# Designing a nanobody against a Halolactibacillus UPF0637 protein

The target is UPF0637 protein SAMN05421668_105155 from Halolactibacillus, possibly one domain of it: MTSTTFTQEDFEIFTIDGLTPRMAALKNTLQPKLRTIGDRIKNQLQEHLDTPLYLHVAKHQRRTVNPPIDSWFALSTNKRGYKKHPHFEVGLFNDRLFIYFALMHNVPDKAKLAQHLIDYQSVFDALDSSYVYALDHYDKEAYSLDTLNNQALAYFRKTKKADFLIGKQLTKQETIRMTSSDFDRFVLDTFTALLPLYFETTLAQMK

The starting nanobody, numbered sequentially along its chain: DVQLQASGGGSVQAGGSLRLSCVASQNPSSFYLMGWYRQVPGSQRERVALILDGRLIYAGSVEGRFTISRDNAKNSIYLQMNNLKPEDSAVYYCRAFTKRLYWGQGTQVTVSS

Here is the predicted structure of the unmutated complex.
Amino acid sequence: MTSTTFTQEDFEIFTIDGLTPRMAALKNTLQPKLRTIGDRIKNQLQEHLDTPLYLHVAKHQRRTVNPPIDSWFALSTNKRGYKKHPHFEVGLFNDRLFIYFALMHNVPDKAKLAQHLIDYQSVFDALDSSYVYALDHYDKEAYSLDTLNNQALAYFRKTKKADFLIGKQLTKQETIRMTSSDFDRFVLDTFTALLPLYFETTLAQMK
Amino acid sequence: DVQLQASGGGSVQAGGSLRLSCVASQNPSSFYLMGWYRQVPGSQRERVALILDGRLIYAGSVEGRFTISRDNAKNSIYLQMNNLKPEDSAVYYCRAFTKRLYWGQGTQVTVSS
Repeated sequence: MTSTTFTQEDFEIFTIDGLTPRMAALKNTLQPKLRTIGDRIKNQLQEHLDTPLYLHVAKHQRRTVNPPIDSWFALSTNKRGYKKHPHFEVGLFNDRLFIYFALMHNVPDKAKLAQHLIDYQSVFDALDSSYVYALDHYDKEAYSLDTLNNQALAYFRKTKKADFLIGKQLTKQETIRMTSSDFDRFVLDTFTALLPLYFETTLAQMK
Repeated sequence: DVQLQASGGGSVQAGGSLRLSCVASQNPSSFYLMGWYRQVPGSQRERVALILDGRLIYAGSVEGRFTISRDNAKNSIYLQMNNLKPEDSAVYYCRAFTKRLYWGQGTQVTVSS
């Protein structure tokens, strides 16, 4: 018996037409799966941290017109919410899975956090060319970390709605080929490599 | 895997000094993060002093009184604590990050008034 994994059908939910049918599929199949997988990843990441982690699964409850194009779970040290806090997330679009450390546009003191990353770019030095970043959480396209520069970080600092997301993406096919143990190891290795960003941003928030 | 062994805790009167030591199983020059946290029962661990990618970072409550340093030849990280106050009483833990996070065992510091 294999542990719960993401399947082709999970990605195909984002091709269902209409808000109501897509939300029904999300609620009935993907959200329970995000909770199961997310809890498994949380417990393993928790072993490397001395701070409680809380699992959050995207609910999309404020959608009234456009169906969601993605869904995810987030791991945060904040029990009540994650979007205003630096956090880790794993999620799906219709054709890919993302594994990110995330600074959303609405984190407190975003400009200060962005400036800190501009000042201490050594946090990126250990991340190899397989890492990507994105500046908009609604955009499934991400850029090679090799293209990250002060212009991109300044855009994050200056632009009110800009996010900063960094980590890895897997294609749908890469994801569905993985065993649960290989998937968990891949996610945990990715999150562990991103921990310097977590250290730096939490430090910057305290100053 | 990295092993960390903390020592140097004890009891001291206010105004006194203590030096904490943390011996690592490998050369700490390779650590992205190393340093000291402390915990009072019922509270979260708080950052005391770190060497973070070569930068020295102190909590405001200890700045000017505590000094973090390292001796790479001895695989050691030190916390010199001067002018100790009762509010410095806690269990002190050393911490390191290379590719994973590691913690040492705690060492108790007790400062009496």

All structures here are computer models, and every effect on binding is predicted from them rather than measured.

## 1. What does F97R do in CDR3?

F97R is predicted to be very harmful. The binder's F97 lies against target L195, P196 and F199, a nonpolar helical patch. With arginine there is no reliable pose, plausibly because a charge suits that surface poorly.

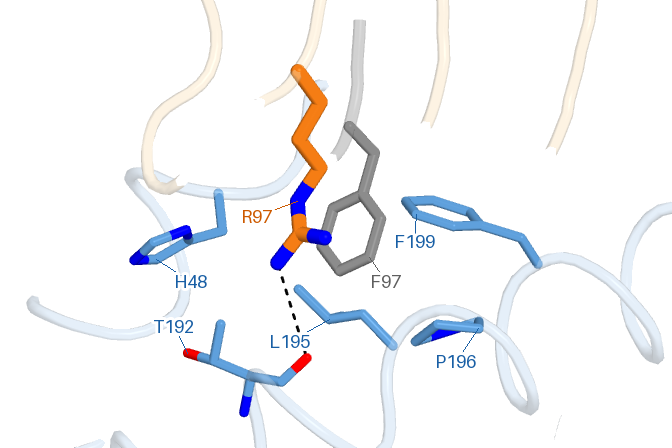
F97R near target L195, P196 and F199, with the old side chain gray, the new one orange and target residues blue. Throughout, dashed lines are the polar contacts of just the one model drawn; the description keeps to bonds found in a majority of the models.

## 2. How do Y32W, I57L and F97S fare together?

This variant underperforms the starting design in silico. Originally, Y32 in CDR1 touches target P196 and hydrogen-bonds to E200, I57 in CDR2 meets target L203, and F97 covers its nonpolar patch. The variant cannot be placed with confidence, and no single mutation can be blamed.

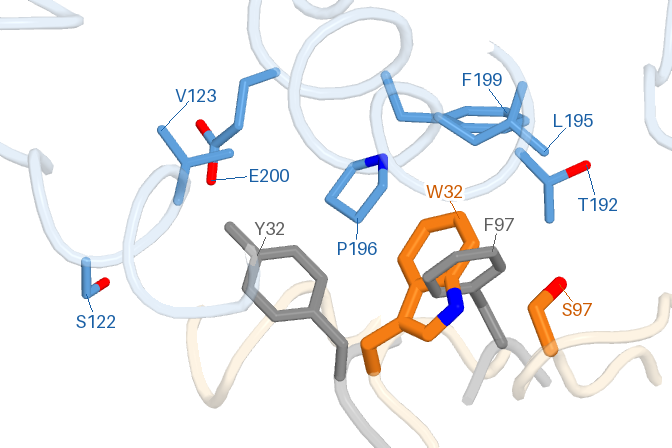
Y32W and F97S near target P196, F199 and E200.

## 3. What happens with D53N in CDR2?

Predicted binding is stronger, so this variant becomes the template for further mutations. The binder's D53 hydrogen-bonds to target S122, whereas N53 only grazes Y120, S122 and E200. Binder L52 also gains contact with target A204. Removing a negative charge near E200 may relieve repulsion.

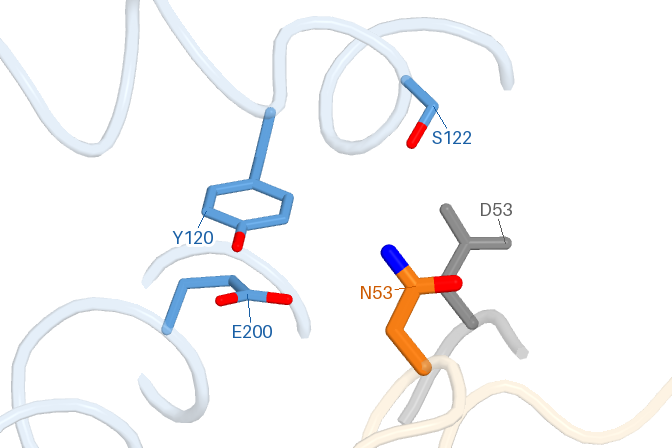
D53N near target Y120, S122 and E200.

## 4. Does L101M suit CDR3?

L101M is superior by the score and joins the template. Both leucine and methionine rest against target H48 and F199, so the contacts do not explain the gain. The flexible, unbranched methionine may fit more comfortably.

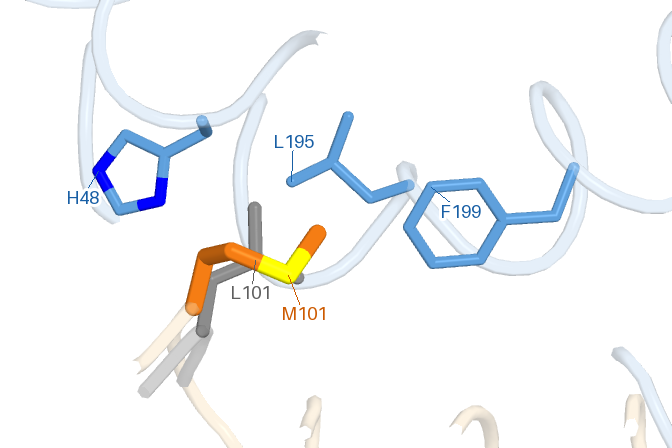
L101M near target H48, L195 and F199.

## 5. What is the effect of L50S in CDR2?

Predicted binding is much weaker. The binder's L50 only brushes target L203, and serine makes no consistent contact. So small a loss hardly explains the result; leucine may also support the surrounding binder surface.

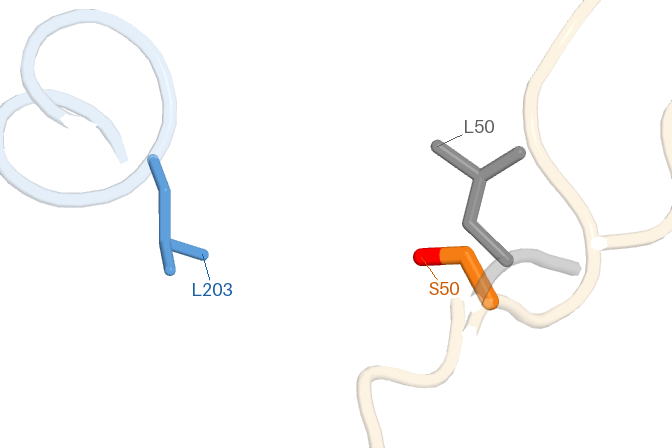
L50S near target L203.

## 6. What about L50I, F97K and R100H?

The trio is far inferior to the template by the score, and no dependable pose emerges. In the template, L50 skims target L203, R100 in CDR3 skims target H48 and T192, and F97 sits on the nonpolar patch. Lysine there recalls the charge of F97R, though its effect is not isolated.

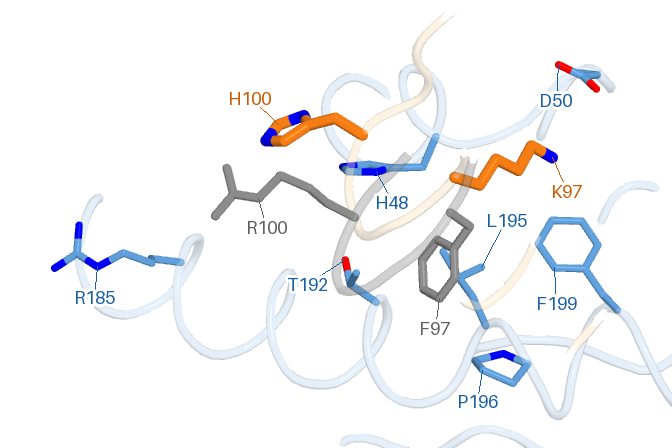
F97K and R100H near target H48, T192, L195, P196 and F199.

## 7. How does F97H compare?

F97H underperforms in silico. Histidine keeps target L195 and P196 and adds a hydrogen bond to the backbone of T192, but loses F199. The new bond apparently cannot make up for a smaller, more polar ring.

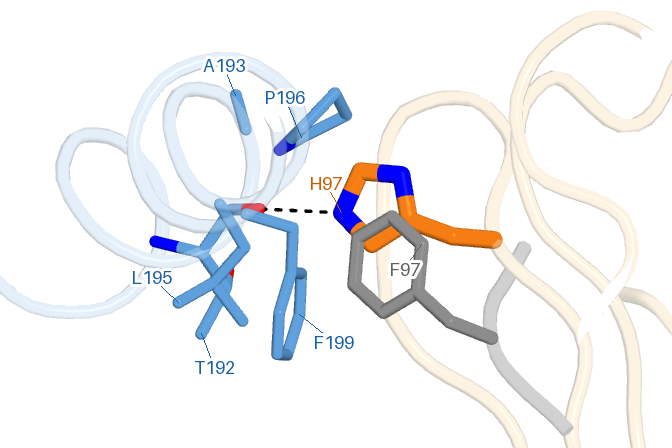
F97H near target T192, L195, P196 and F199.

## 8. What does R55N change in CDR2?

The mutation is predicted to be severely harmful. The binder's R55 leans on target Y120, in a loop, and forms a salt bridge with E200. Asparagine has neither the reach nor the charge, which may be why the pose becomes uncertain.

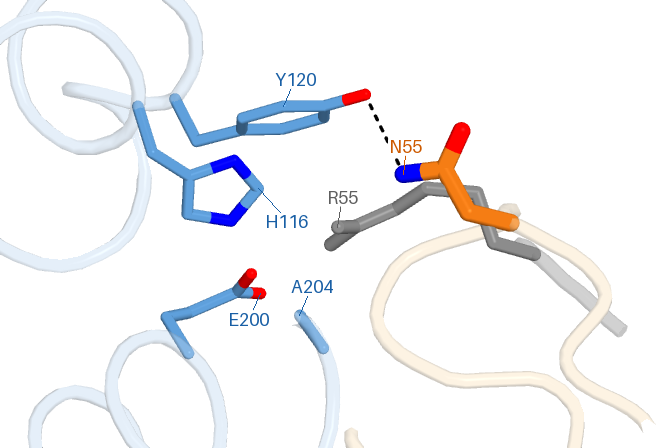
R55N near target Y120 and E200.

## 9. How does F97S behave alone?

Predicted binding is weaker. Serine gives up phenylalanine's contacts with target L195, P196 and F199, and the nanobody shifts. Binder Y32 moves onto L195 and F199 while losing E200, N53 hydrogen-bonds to the P196 backbone, and L52 leaves target A204. This rearrangement seems an incomplete substitute for the phenyl ring.

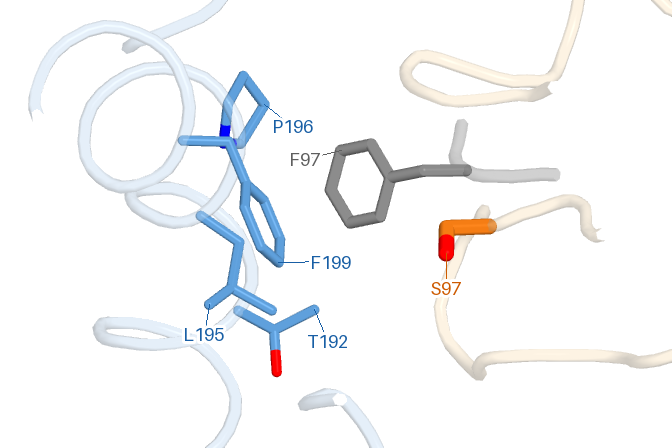
F97S near target L195, P196 and F199.

## 10. What comes of I57V, K99G and M101F?

The combination is inferior by the score. Binder position 57 goes from grazing target L203 and A204 to grazing only L203, while position 99 in CDR3 stays at the fringe of target T192. F101 adds target L195 to methionine's H48 and F199, but framework Y37 loses its hydrogen bond to target D50. That loss may matter, though it cannot be traced to one mutation.

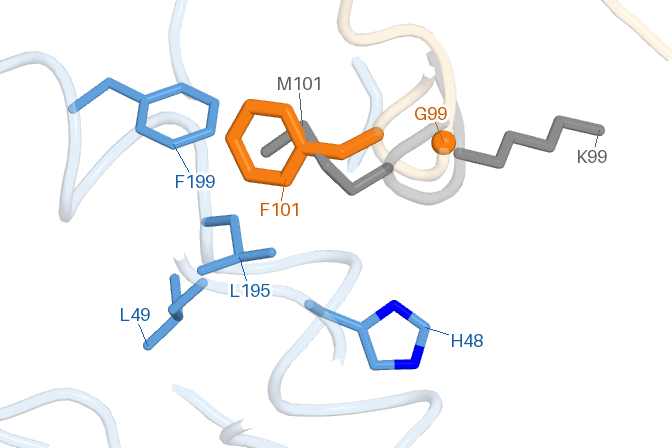
M101F and K99G near target H48, L195 and F199.

## 11. Where does Y32L lead?

Y32L underperforms badly in silico and yields no trustworthy pose. The template's Y32 nestles against target V123, P196 and E200 and hydrogen-bonds to E200. Leucine lacks both the flat ring and the hydroxyl, and either could be important.

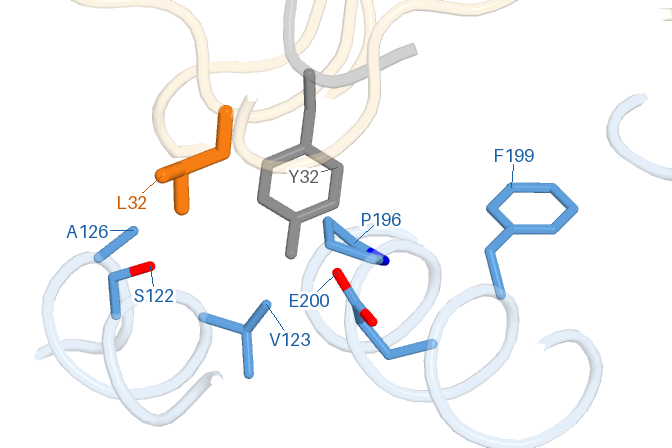
Y32L near target V123, P196 and E200.

## 12. How does R95P affect CDR3?

R95P is predicted to be helpful and is carried forward. The binder's R95 forms a salt bridge with target D50 and a hydrogen bond to the H48 backbone. Proline has no lasting target contact, although binder R100 now settles against H48. The contacts alone do not account for the gain; proline might stiffen the base of the loop in a useful shape.

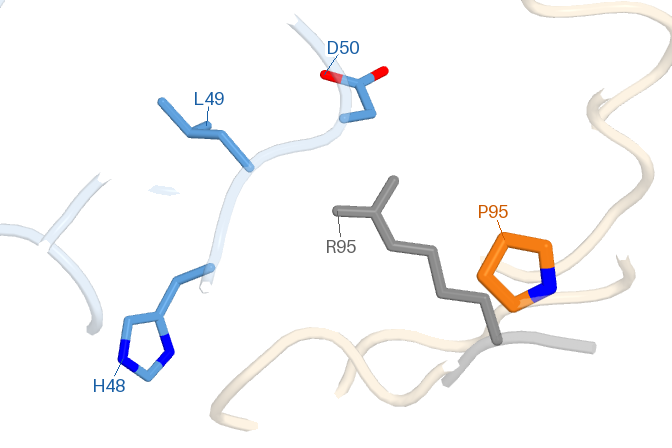
R95P near target H48, L49 and D50.

## 13. What does L33Y do in CDR1?

Predicted binding is weaker than the template's. Tyrosine keeps leucine's contact with target F199 and reaches L203 too, but binder M101 loses F199. The larger ring may crowd a site that several binder residues share.

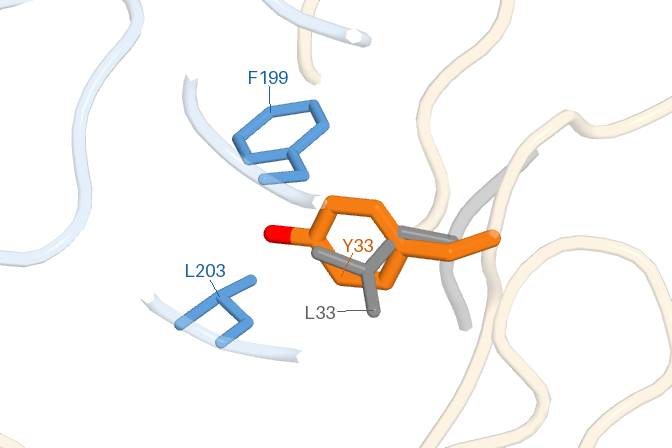
L33Y near target F199 and L203.

## 14. How do L56I, I57V and T98S combine?

This variant outperforms the template in silico and replaces it. Binder positions 56 in CDR2 and 98 in CDR3 make no regular target contact before or after, and position 57, by now against target M206, stays there.

The gains lie in the framework, where Q44 hydrogen-bonds to target T51 and R47 to both the backbone and side chain of target T202. This suggests an indirect adjustment of the fit. No mutation earns individual credit, and I57V also appeared in the unsuccessful variant 10.

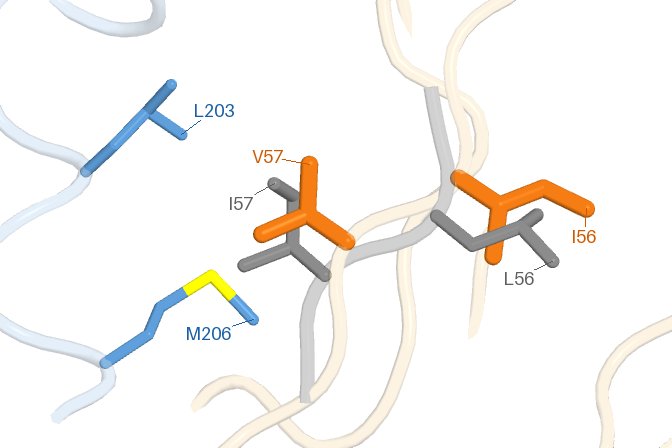
I57V and L56I near target L203 and M206.

## 15. What follows from L52Y in CDR2?

L52Y is predicted to be harmful. The binder's L52 fits against target F199, E200 and L203, and tyrosine keeps only the last two. Binder Q44 swaps target T51 for Y54, L50 trades M206 for L203, and R47 gains L203 but loses its bond to the T202 backbone. The bulkier ring seems to disturb the wider interface.

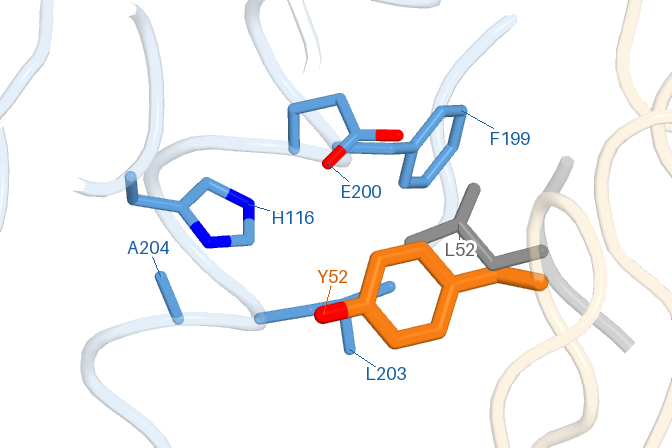
L52Y near target F199, E200 and L203.

## 16. How does L52R perform?

Predicted binding is far weaker, with no convincing pose. Arginine could in principle pair with target E200, but its long, charged side chain probably fits poorly where leucine meets the nonpolar F199 and L203.

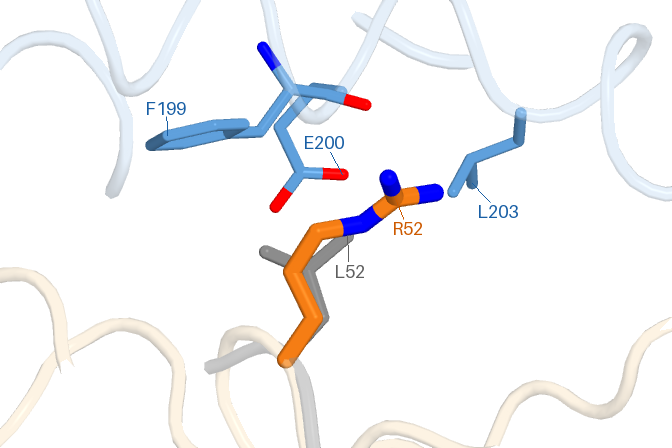
L52R laid onto the template's pose, near target F199, E200 and L203.

## 17. What is the result of L52W?

L52W is inferior by the score. Tryptophan keeps target E200 and L203 and adds a hydrogen bond to E200 but, like tyrosine, loses F199. Binder Q44 reaches target Y54, and R47 and L50 meet L203. Meanwhile, binder L50 and G60 lose target M206, and N53 loses the bond it makes to S122 in this template. Again, extra bulk appears to unsettle the fit.

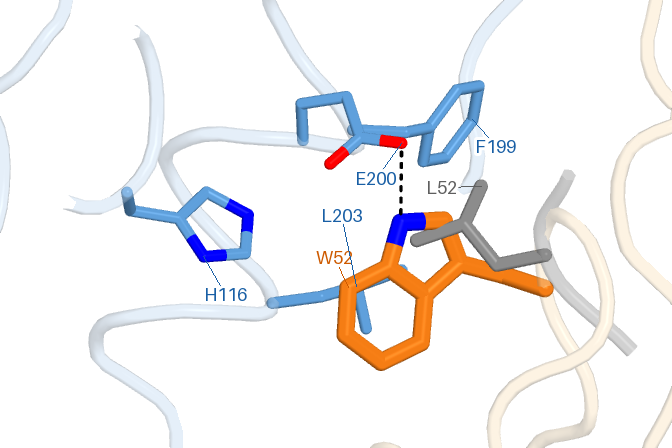
L52W near target F199, E200 and L203.

## What does this target want from a binder?

The best design is variant 14, which carries D53N, L56I, I57V, R95P, T98S and L101M. Its modelled interface is confident, and it far outperforms the starting nanobody in silico.

Its sequence: DVQLQASGGGSVQAGGSLRLSCVASQNPSSFYLMGWYRQVPGSQRERVALILNGRIVYAGSVEGRFTISRDNAKNSIYLQMNNLKPEDSAVYYCPAFSKRMYWGQGTQVTVSS

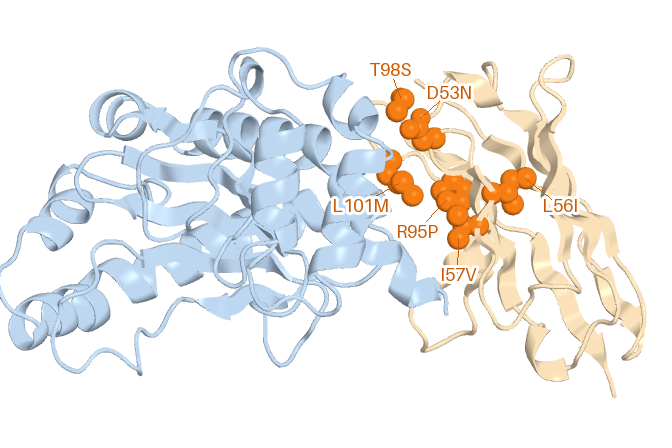
The final complex, with the target pale blue, the binder pale orange and side chains that differ from the start as orange spheres.

The predictions favor well-fitted nonpolar side chains along the target helix bearing L195, P196, F199 and L203. That means phenylalanine at binder position 97 and leucine at 33 and 52. Further along, binder L50 and V57 cover target M206, whose backbone hydrogen-bonds to framework G60.

Around target E200, they favor tyrosine at binder position 32 for packing and a hydrogen bond, arginine at 55 for a salt bridge, and neutral asparagine over aspartate at 53.

In CDR3, proline is preferred at 95 and methionine at 101, with binder R100 and M101 resting on target H48. Framework Y37, Q44, R47 and W103 hold the target loop from D50 to P52, although these positions are untested by mutation.

The changes to avoid, by these predictions, are charged or polar replacements at binder position 97, serine at 50, larger side chains at 33 or 52, and the loss of Y32 or R55. An added hydrogen bond does not rescue either variant that gains one at the mutated residue while letting go of target F199.